Our target is a FaeA-like protein, with this sequence: MGEDSKPGPTPRVSDDEIIDLFRDTDDPVLSTAEVAEQVPLKRRATYNRLRSLADEGRLESKQIGGRNTVWWLAESEKLQPQSFVE

Our starting binder is an antibody Fv: VH: QVQLQESGPGLVKPSETLSLTCTVSGYSISGGGAWGWIRQPPGKGLEWIGSINRSQSTYYNPSLKTRVTISVDTSKNQFSLKLSSVTAADTAVYYCARLIRGLRLRRRRGEKPSDIWGQGTMVTVSS VL: QSALTQPPSASGSPGQSVTISCTGTSSDDGRWKFLSWYQQHPGKAPKLMIYEVSKRASGVPDRFSGSKSGNTASLTVSGLQAEDEADYYCSSRLFLSPWVFGGGTKLTVL

In silico complex, binder last:
């Protein structure tokens, strides 16, 4: 009883790291396959993580055919554009 | 053309903090990229210290993480390294760099990517 | 994370080909897409030669080529020239994960 019942291993990639991937890309959108190429997750796990982020309102998505979904940052997650300093 | 230049003291006493600044010209540091620090002890290999992206998220080499701080000053177009509690083992050439990210656009952009590195600055830790 | 193991030295005569290996672990499948090779001459900053396993960076001649088989990447330098004498490092990264360099290989020509 004194020992914790800690869950298993730390996730291989955090939600914040996935969001930073989208902030750092020059592409306006990324497909599930393109994200899966950059993270240590298989395609199904990648899709599930991206869907979860979209359900939380951190990403937006559009199904563009068959089983192809593209993802992009929700407006609230975008970096501020180059500032105009007065 | 984009240039990176390291600046800071070349001699640091043991137990003090090594502090370096990288000045970026010809490109806005907030325009994207990974801005990193890499070091090389004399006669030895390259060791990544850490990096900072345009969202100011920092990523550090686990072996150095407790002693390292990397920060950016967008108003001066600079990013900086502080390495605390230095010893002789921290004697090295220190490079700043804008590094190719693992992810890139699939679109045609014309030129092939290349990293941009500073010239490097020697920092000696000695009494 | 992953260690990248390189031989400490390699050598060849002018005109020959030399291959430098870089071995990691199979658990780094995603990281292998982003394996790069750097060349460093004495006193100079490293120069990117190969990115994404096999793509040449800007200004890199065709005699430099990269490949991968299993958990080993290879840099092949064909038609060896005197200026190819340098240290060579493999490097692996995901965009925000720890960036790993191999220990380096000193290539000696002749």
């Amino acid at each position: 009883m004194g020992e914790d019942s800690k869950p298993g291993p730390t996730p291989r990639v955090s939600d914040d790291e996935i969001i930073d991937l989208f902030r750092d890309t020059d592409d306006p959108v990324l497909s599930t396959a393109e994200v899966a190429e950059q993270v240590p997750l298989k395609r199904r796990a990648t899709y599930n993580r991206l869907r979860s982020l979209a359900d939380e309102g951190r990403l937006e998505s559009k199904q563009i055919g068959g089983r192809n979904t593209v993802w992009w940052l929700a407006e609230s997650e975008k970096l501020q554009p180059q500032s105009f300093v007065e | 053309q984009v240039q990176l230049q390291e600046s800071g003291p070349g001699l640091v006493k043991p137990s003090e903090t090594l502090s370096l600044t990288c000045t970026v010209s010809g490109y806005s540091i907030s325009g994207g990229g990974a801005w990193g620090w890499i070091r090389q002890p004399p006669g030895k290999g390259l060791e990544w210290i850490g990096s900072i992206n345009r969202s100011q998220s920092t990523y550090y080499n686990p072996s150095l993480k407790t002693r390292v701080t990397i920060s950016v000053d967008t108003s001066k177009n600079q990013f900086s390294l502080k390495l605390s509690s230095v010893t002789a083992a921290d004697t090295a050439v220190y490079y700043c760099a804008r590094l190719i990210r693992g992810l890139r656009l699939r679109r045609r952009r014309g030129e092939k990517p290349s990293d941009i590195w500073g010239q490097g600055t020697m920092v000696t830790v000695s009494s | 994370q992953s260690a990248l193991t390189q031989p400490p030295s390699a050598s060849g005569s002018p005109g020959q080909s030399v291959t430098i290996s870089c071995t990691g672990t199979s658990s780094d499948d995603g990281r292998w897409k982003f394996l790069s090779w750097y060349q460093q001459h004495p006193g100079k900053a490293p120069k990117l030669m190969i990115y994404e396993v096999s793509k040449r960076a800007s200004g890199v001649p065709d005699r430099f080529s990269g490949s991968k088989s299993g958990n080993t990447a290879s840099l092949t330098v064909s038609g060896l020239q005197a200026e190819d004498e340098a240290d060579y490092y493999c490097s692996s990264r995901l965009f925000l994960s720890p960036w790993v360099f191999g220990g380096g290989t000193k290539l000696t020509v002749l």

The site is an acidic patch of helices and adjoining loops, where D20, D24 and E37 lie alongside L21 and Q38. Binder residues carry HC or LC, for heavy or light chain, and are numbered sequentially along each chain; unprefixed residues are the target's. Every structure and effect I describe is computed, not measured.

We begin with L to Y at LC position 96, in CDR-L3, and predicted affinity stays about where it was. Leucine rests against E17 and D20, while tyrosine leaves E17 and hydrogen bonds to D24. The pose shifts and HC S55 loses its bond to D20, so this looks like an even trade. We keep leucine.

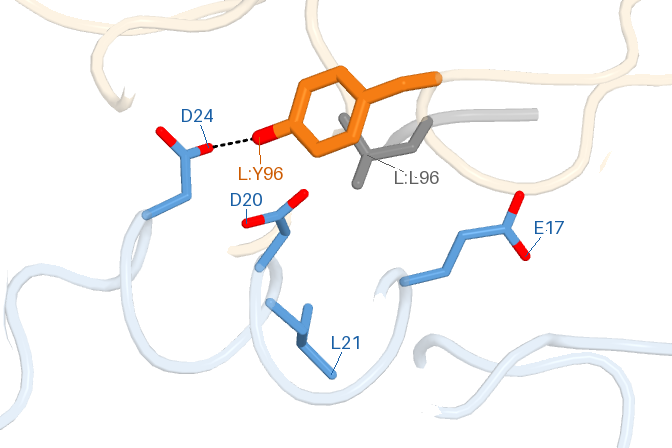
L to Y at LC position 96, with the old side chain gray, the new one orange, and target E17, D20, L21 and D24 blue. Each close-up shows one of several predicted models, with close polar atoms joined by dashes; only those that persist from model to model count as bonds in the text.

If Y to F at HC position 59 is tested, it should come out behind the parent sequence. This CDR-H2 tyrosine lies against E17 and hydrogen bonds to D20. The mutant's pose is uncertain, but the missing hydroxyl is the likely cost.

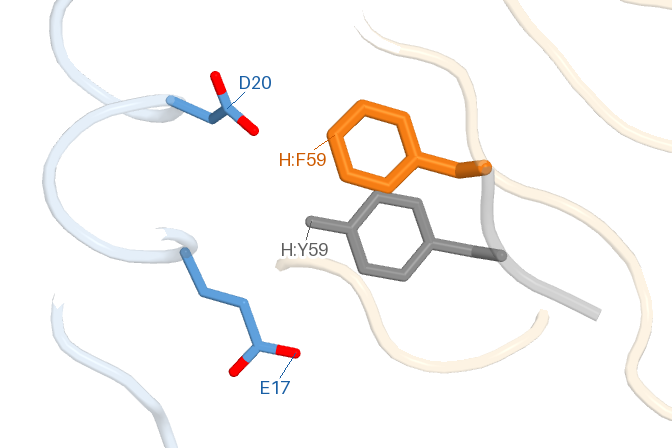
Y to F at HC position 59, with target E17 and D20.

R to S at HC position 109, in CDR-H3, is predicted to leave the complex essentially unchanged. Neither side chain holds on to the target. Elsewhere, HC S55 lets go of D20, and HC L103 of L21 and T25, at no apparent cost. Arginine stays.

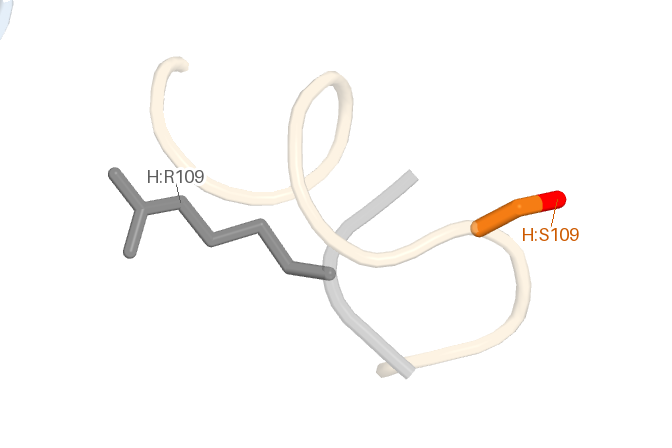
R to S at HC position 109, old binder overlaid on the new pose, with no target residue in range.

For the mutant with G to F at LC position 30, modelled binding is much the same. This CDR-L1 glycine only grazes E37, and the ring cannot be placed reliably, so the contacts tell us little. We pass it over.

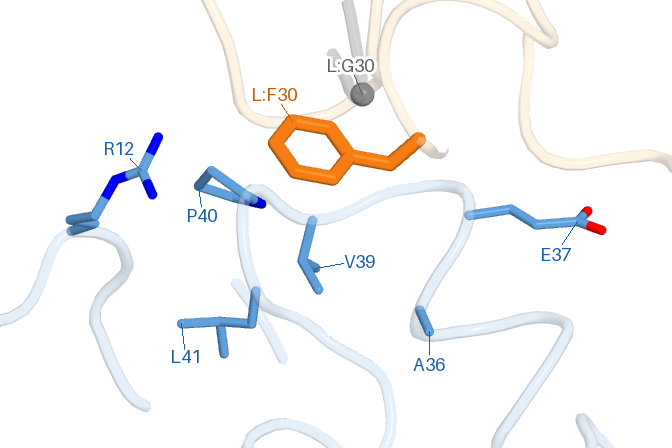
G to F at LC position 30, with target residues including E37, P40 and L41.

The predicted outcome of L to Y at LC position 94 is no real change in binding. The CDR-L3 leucine skims Q38, V39 and P40, and where tyrosine would sit is unclear. The parent sequence stands.

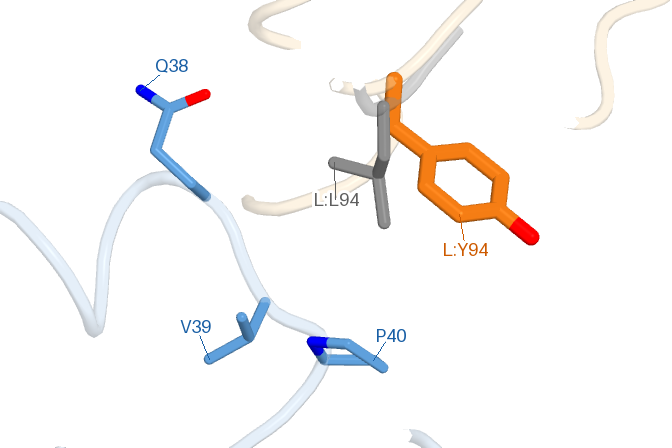
L to Y at LC position 94, overlaid on the earlier pose, with target Q38, V39 and P40.

With Y to D at HC position 59, predicted affinity falls. We have no dependable pose, but aspartate would bring negative charge toward E17 and D20. Like phenylalanine, it cannot donate tyrosine's hydrogen bond, which may explain both results.

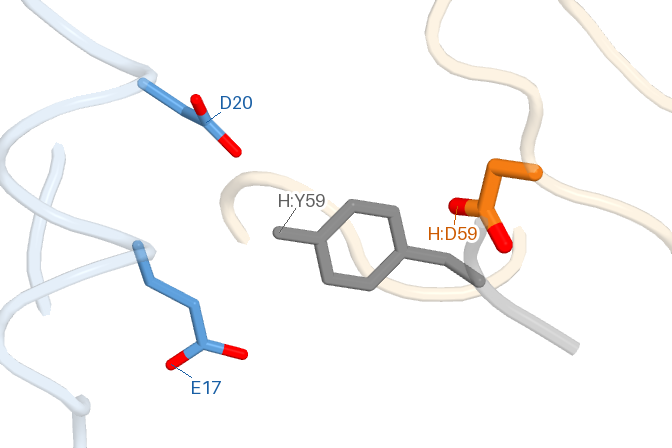
Y to D at HC position 59, with target E17 and D20.

Test G to E at LC position 30, and it is expected to come out far ahead of the parent sequence. Where glycine brushed E37, glutamate lies along P40, L41 and K42. The pose shifts: LC K33 stops packing against E37 and hydrogen bonds to the backbone of V39 and L41, LC F95 leaves D20, and LC R31 approaches R12. Phenylalanine brought no gain here, so bulk alone seems insufficient. A flexible acid may suit the neighborhood of K42, although no salt bridge to it appears. This becomes the parent sequence.

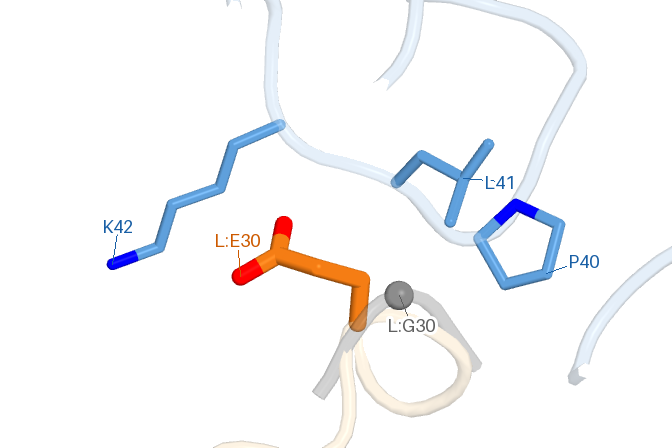
G to E at LC position 30, old binder overlaid on the new pose, with target P40, L41 and K42.

Pairing E to M at LC position 30 with L to F at LC position 94 is predicted to destabilize the complex severely. Both original residues touch P40, and the glutamate also reaches L41 and K42. Packing on that loop may suffer, but with an uncertain pose and two substitutions, we cannot assign blame.

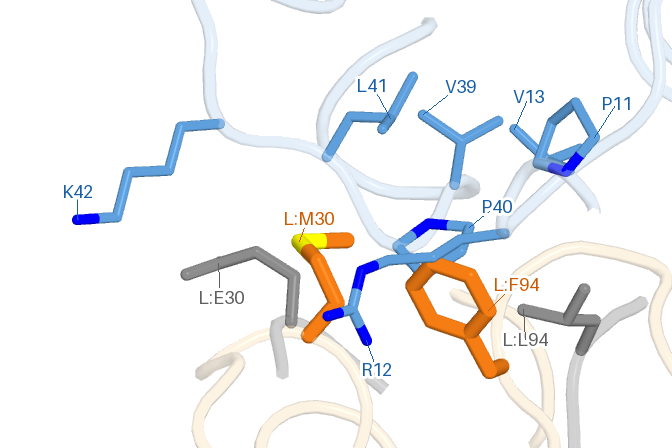
E to M at LC position 30 and L to F at LC position 94, overlaid on the earlier pose, near target R12, P40 and K42.

For D to G at LC position 29 with E to F at LC position 30, the interface is predicted to bind worse. LC D29 forms a salt bridge with R12, LC E30 covers P40 through K42, and neither replacement keeps a lasting contact. The pose moves, and LC K33 returns to E37, giving up backbone bonds to A36 and V39.

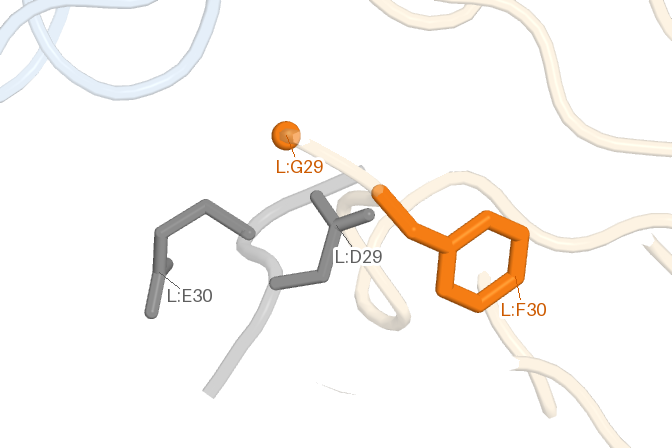
D to G at LC position 29 and E to F at LC position 30, old binder overlaid on the new pose, with no target residue nearby.

The computed outcome of D to W at LC position 29, alone, is a large loss of binding. The salt bridge to R12 goes, and tryptophan finds no stable partner. In the shifted pose LC E30 also leaves its loop, which suggests that the aspartate helps position its neighbor.

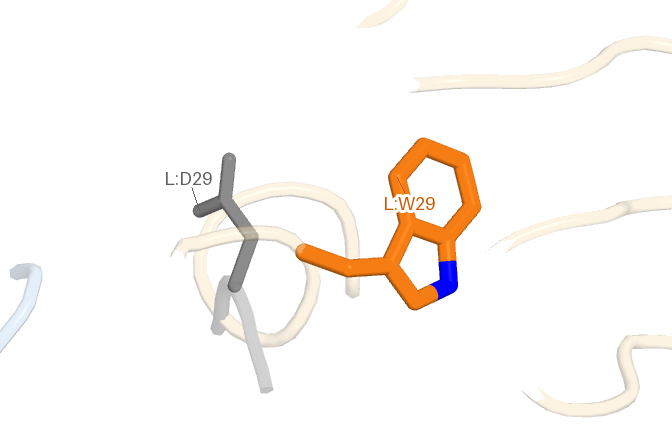
D to W at LC position 29, old binder overlaid on the new pose, with no target residue in range.

With G to Y at HC position 102 and R to Q at LC position 31, predicted affinity hardly moves. Glycine and tyrosine alike only brush Q38. Glutamine removes a positive charge beside R12, but gives up arginine's packing on P40 and scarcely reaches R12 itself, so the effects may cancel. We keep neither.

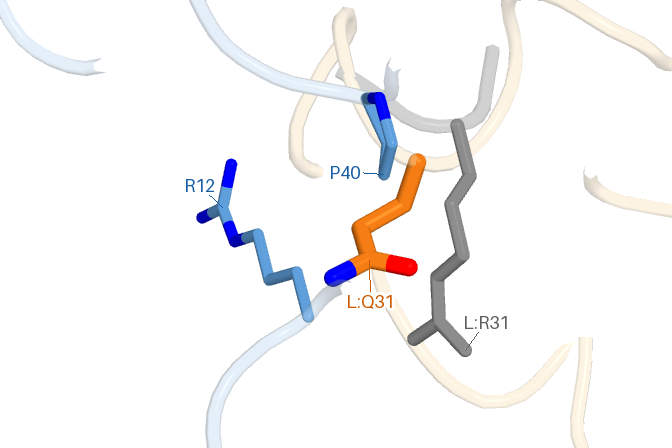
R to Q at LC position 31, with target R12 and P40.

If R to L at LC position 31 is tested, it should come out ahead of the parent sequence. Leucine packs against R12 where arginine set like charges together, and HC N53 gains a hydrogen bond to D20. Given the glutamine mutant, I infer that nonpolar packing matters beyond simply removing the charge. We carry leucine forward.

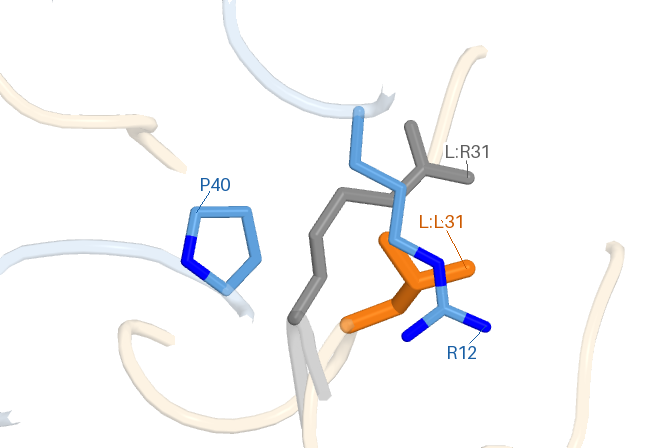
R to L at LC position 31, with target R12 and P40.

G to Y at HC position 33, together with L to M at HC position 103, destabilizes the modelled complex. The CDR-H1 glycine bonds to D24 through its backbone, and tyrosine loses that contact. In CDR-H3, methionine keeps Q38 and adds a backbone hydrogen bond to it, but misses L30. Either loss could be responsible.

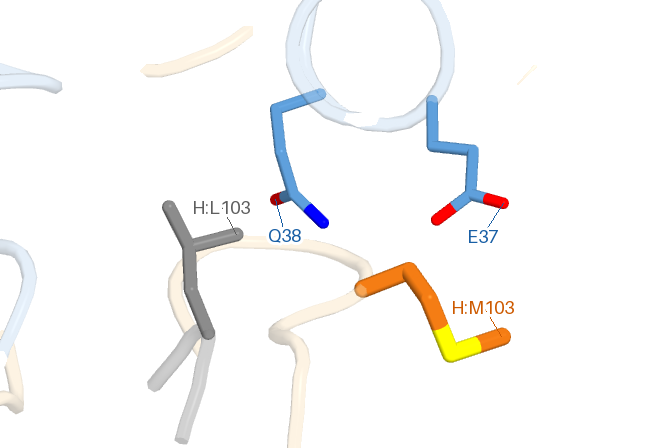
L to M at HC position 103, old binder overlaid on the new pose, with target E37 and Q38.

For Y to N at HC position 59 with F to W at LC position 95, predicted binding is far worse. The short asparagine engages neither E17 nor D20. Tryptophan retains phenylalanine's contact with D24 but loses L21, and HC L103 slips off L30. This fits the earlier losses at HC position 59, though both substitutions may contribute.

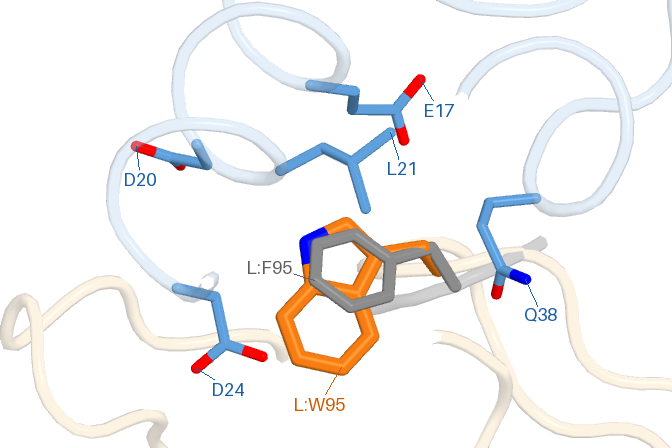
F to W at LC position 95, with target E17, D20, L21, D24 and Q38.

The expected outcome of R to F at HC position 101 with F to D at LC position 95 is a large loss of binding. The arginine's light touch on L21, D24 and Q38 disappears, and aspartate trades the ring's packing on L21 and D24 for a salt bridge with R12. The shifted pose gains other salt bridges too, but HC L103 leaves L30 and Q38, and LC L94 leaves P40. Here, new charge pairs apparently cannot repay lost packing.

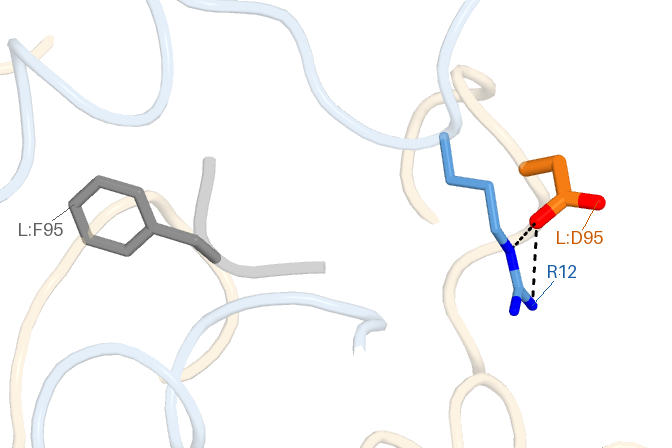
F to D at LC position 95, old binder overlaid on the new pose, with target R12.

With L to M at HC position 103 and R to G at HC position 104, predicted affinity rises. Methionine keeps leucine's L30 and Q38 and adds L21 and T25, while HC position 104 stays at the fringe. Further along CDR-H3, the backbone of HC L105 bonds to D27, and HC R107 and HC R108 form salt bridges with E37 and E34, respectively. Glycine may let the loop settle around a flexible methionine, but neither substitution is tested alone. Both go forward.

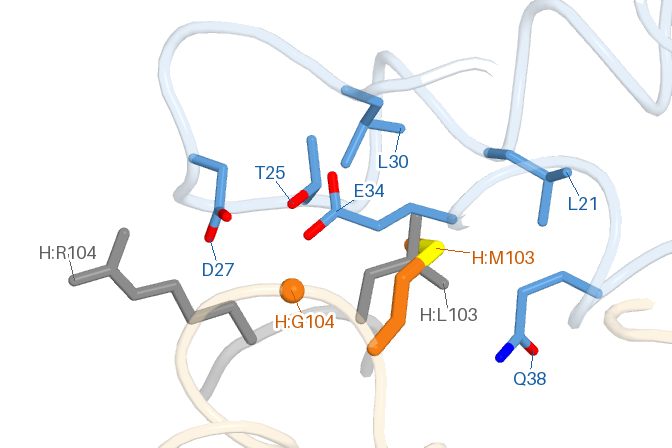
L to M at HC position 103 and R to G at HC position 104, with target L21, T25, D27, L30, E34 and Q38.

If we test F to Y at LC position 34 with P to T at LC position 98, the mutant should fall far behind the parent sequence. Phenylalanine covers Q38, V39 and P40; tyrosine keeps only Q38 and bonds to the backbone of E37. Threonine loses proline's faint contact with E17 and may loosen CDR-L3, since LC F95 leaves D24 and LC L96 leaves D20. HC M103 also loses T25. We cannot separate the two effects, and we keep neither substitution.

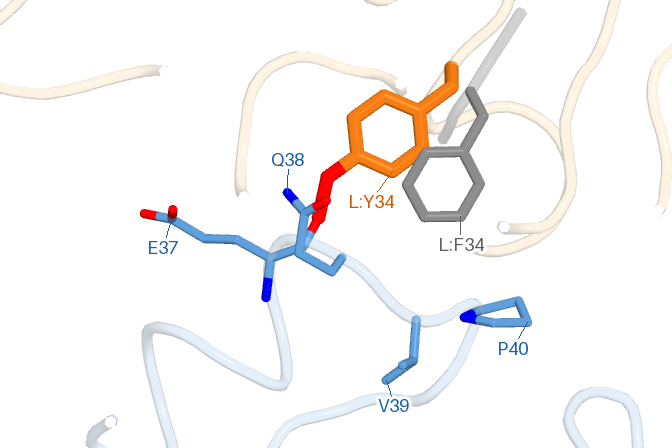
F to Y at LC position 34, with target E37, Q38, V39 and P40.

The best design overall therefore carries LC E30, LC L31, HC M103 and HC G104. It is predicted to bind far better than the start, with moderate confidence in the modelled interface. Here is its sequence: VH: QVQLQESGPGLVKPSETLSLTCTVSGYSISGGGAWGWIRQPPGKGLEWIGSINRSQSTYYNPSLKTRVTISVDTSKNQFSLKLSSVTAADTAVYYCARLIRGMGLRRRRGEKPSDIWGQGTMVTVSS VL: QSALTQPPSASGSPGQSVTISCTGTSSDDELWKFLSWYQQHPGKAPKLMIYEVSKRASGVPDRFSGSKSGNTASLTVSGLQAEDEADYYCSSRLFLSPWVFGGGTKLTVL

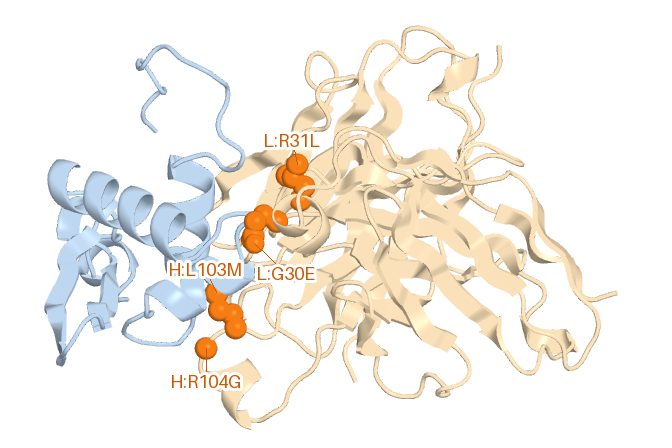
The final complex, target pale blue and binder pale orange, with side chains that differ from the start as orange spheres.

So what does this target want? In CDR-L1, the predictions favor glutamate at LC position 30 along P40 through K42, leucine at LC position 31 against R12, and LC K33 bonding to the target backbone. They also favor an acid near R12, a role that passes from LC D29 to LC D28 in the final model. Across L21, L30, Q38 and P40, they favor nonpolar side chains: LC F34, LC L94, LC F95, and HC M103 paired with HC G104. The target's acids are best met by hydrogen bond donors, notably HC Y59 at D20, and by the CDR-H3 arginines facing D26, D27, E34 and E37.

The predictions argue against replacing HC Y59, stripping the acids from CDR-L1, putting positive charge beside R12, or buying a new polar contact at the price of established packing.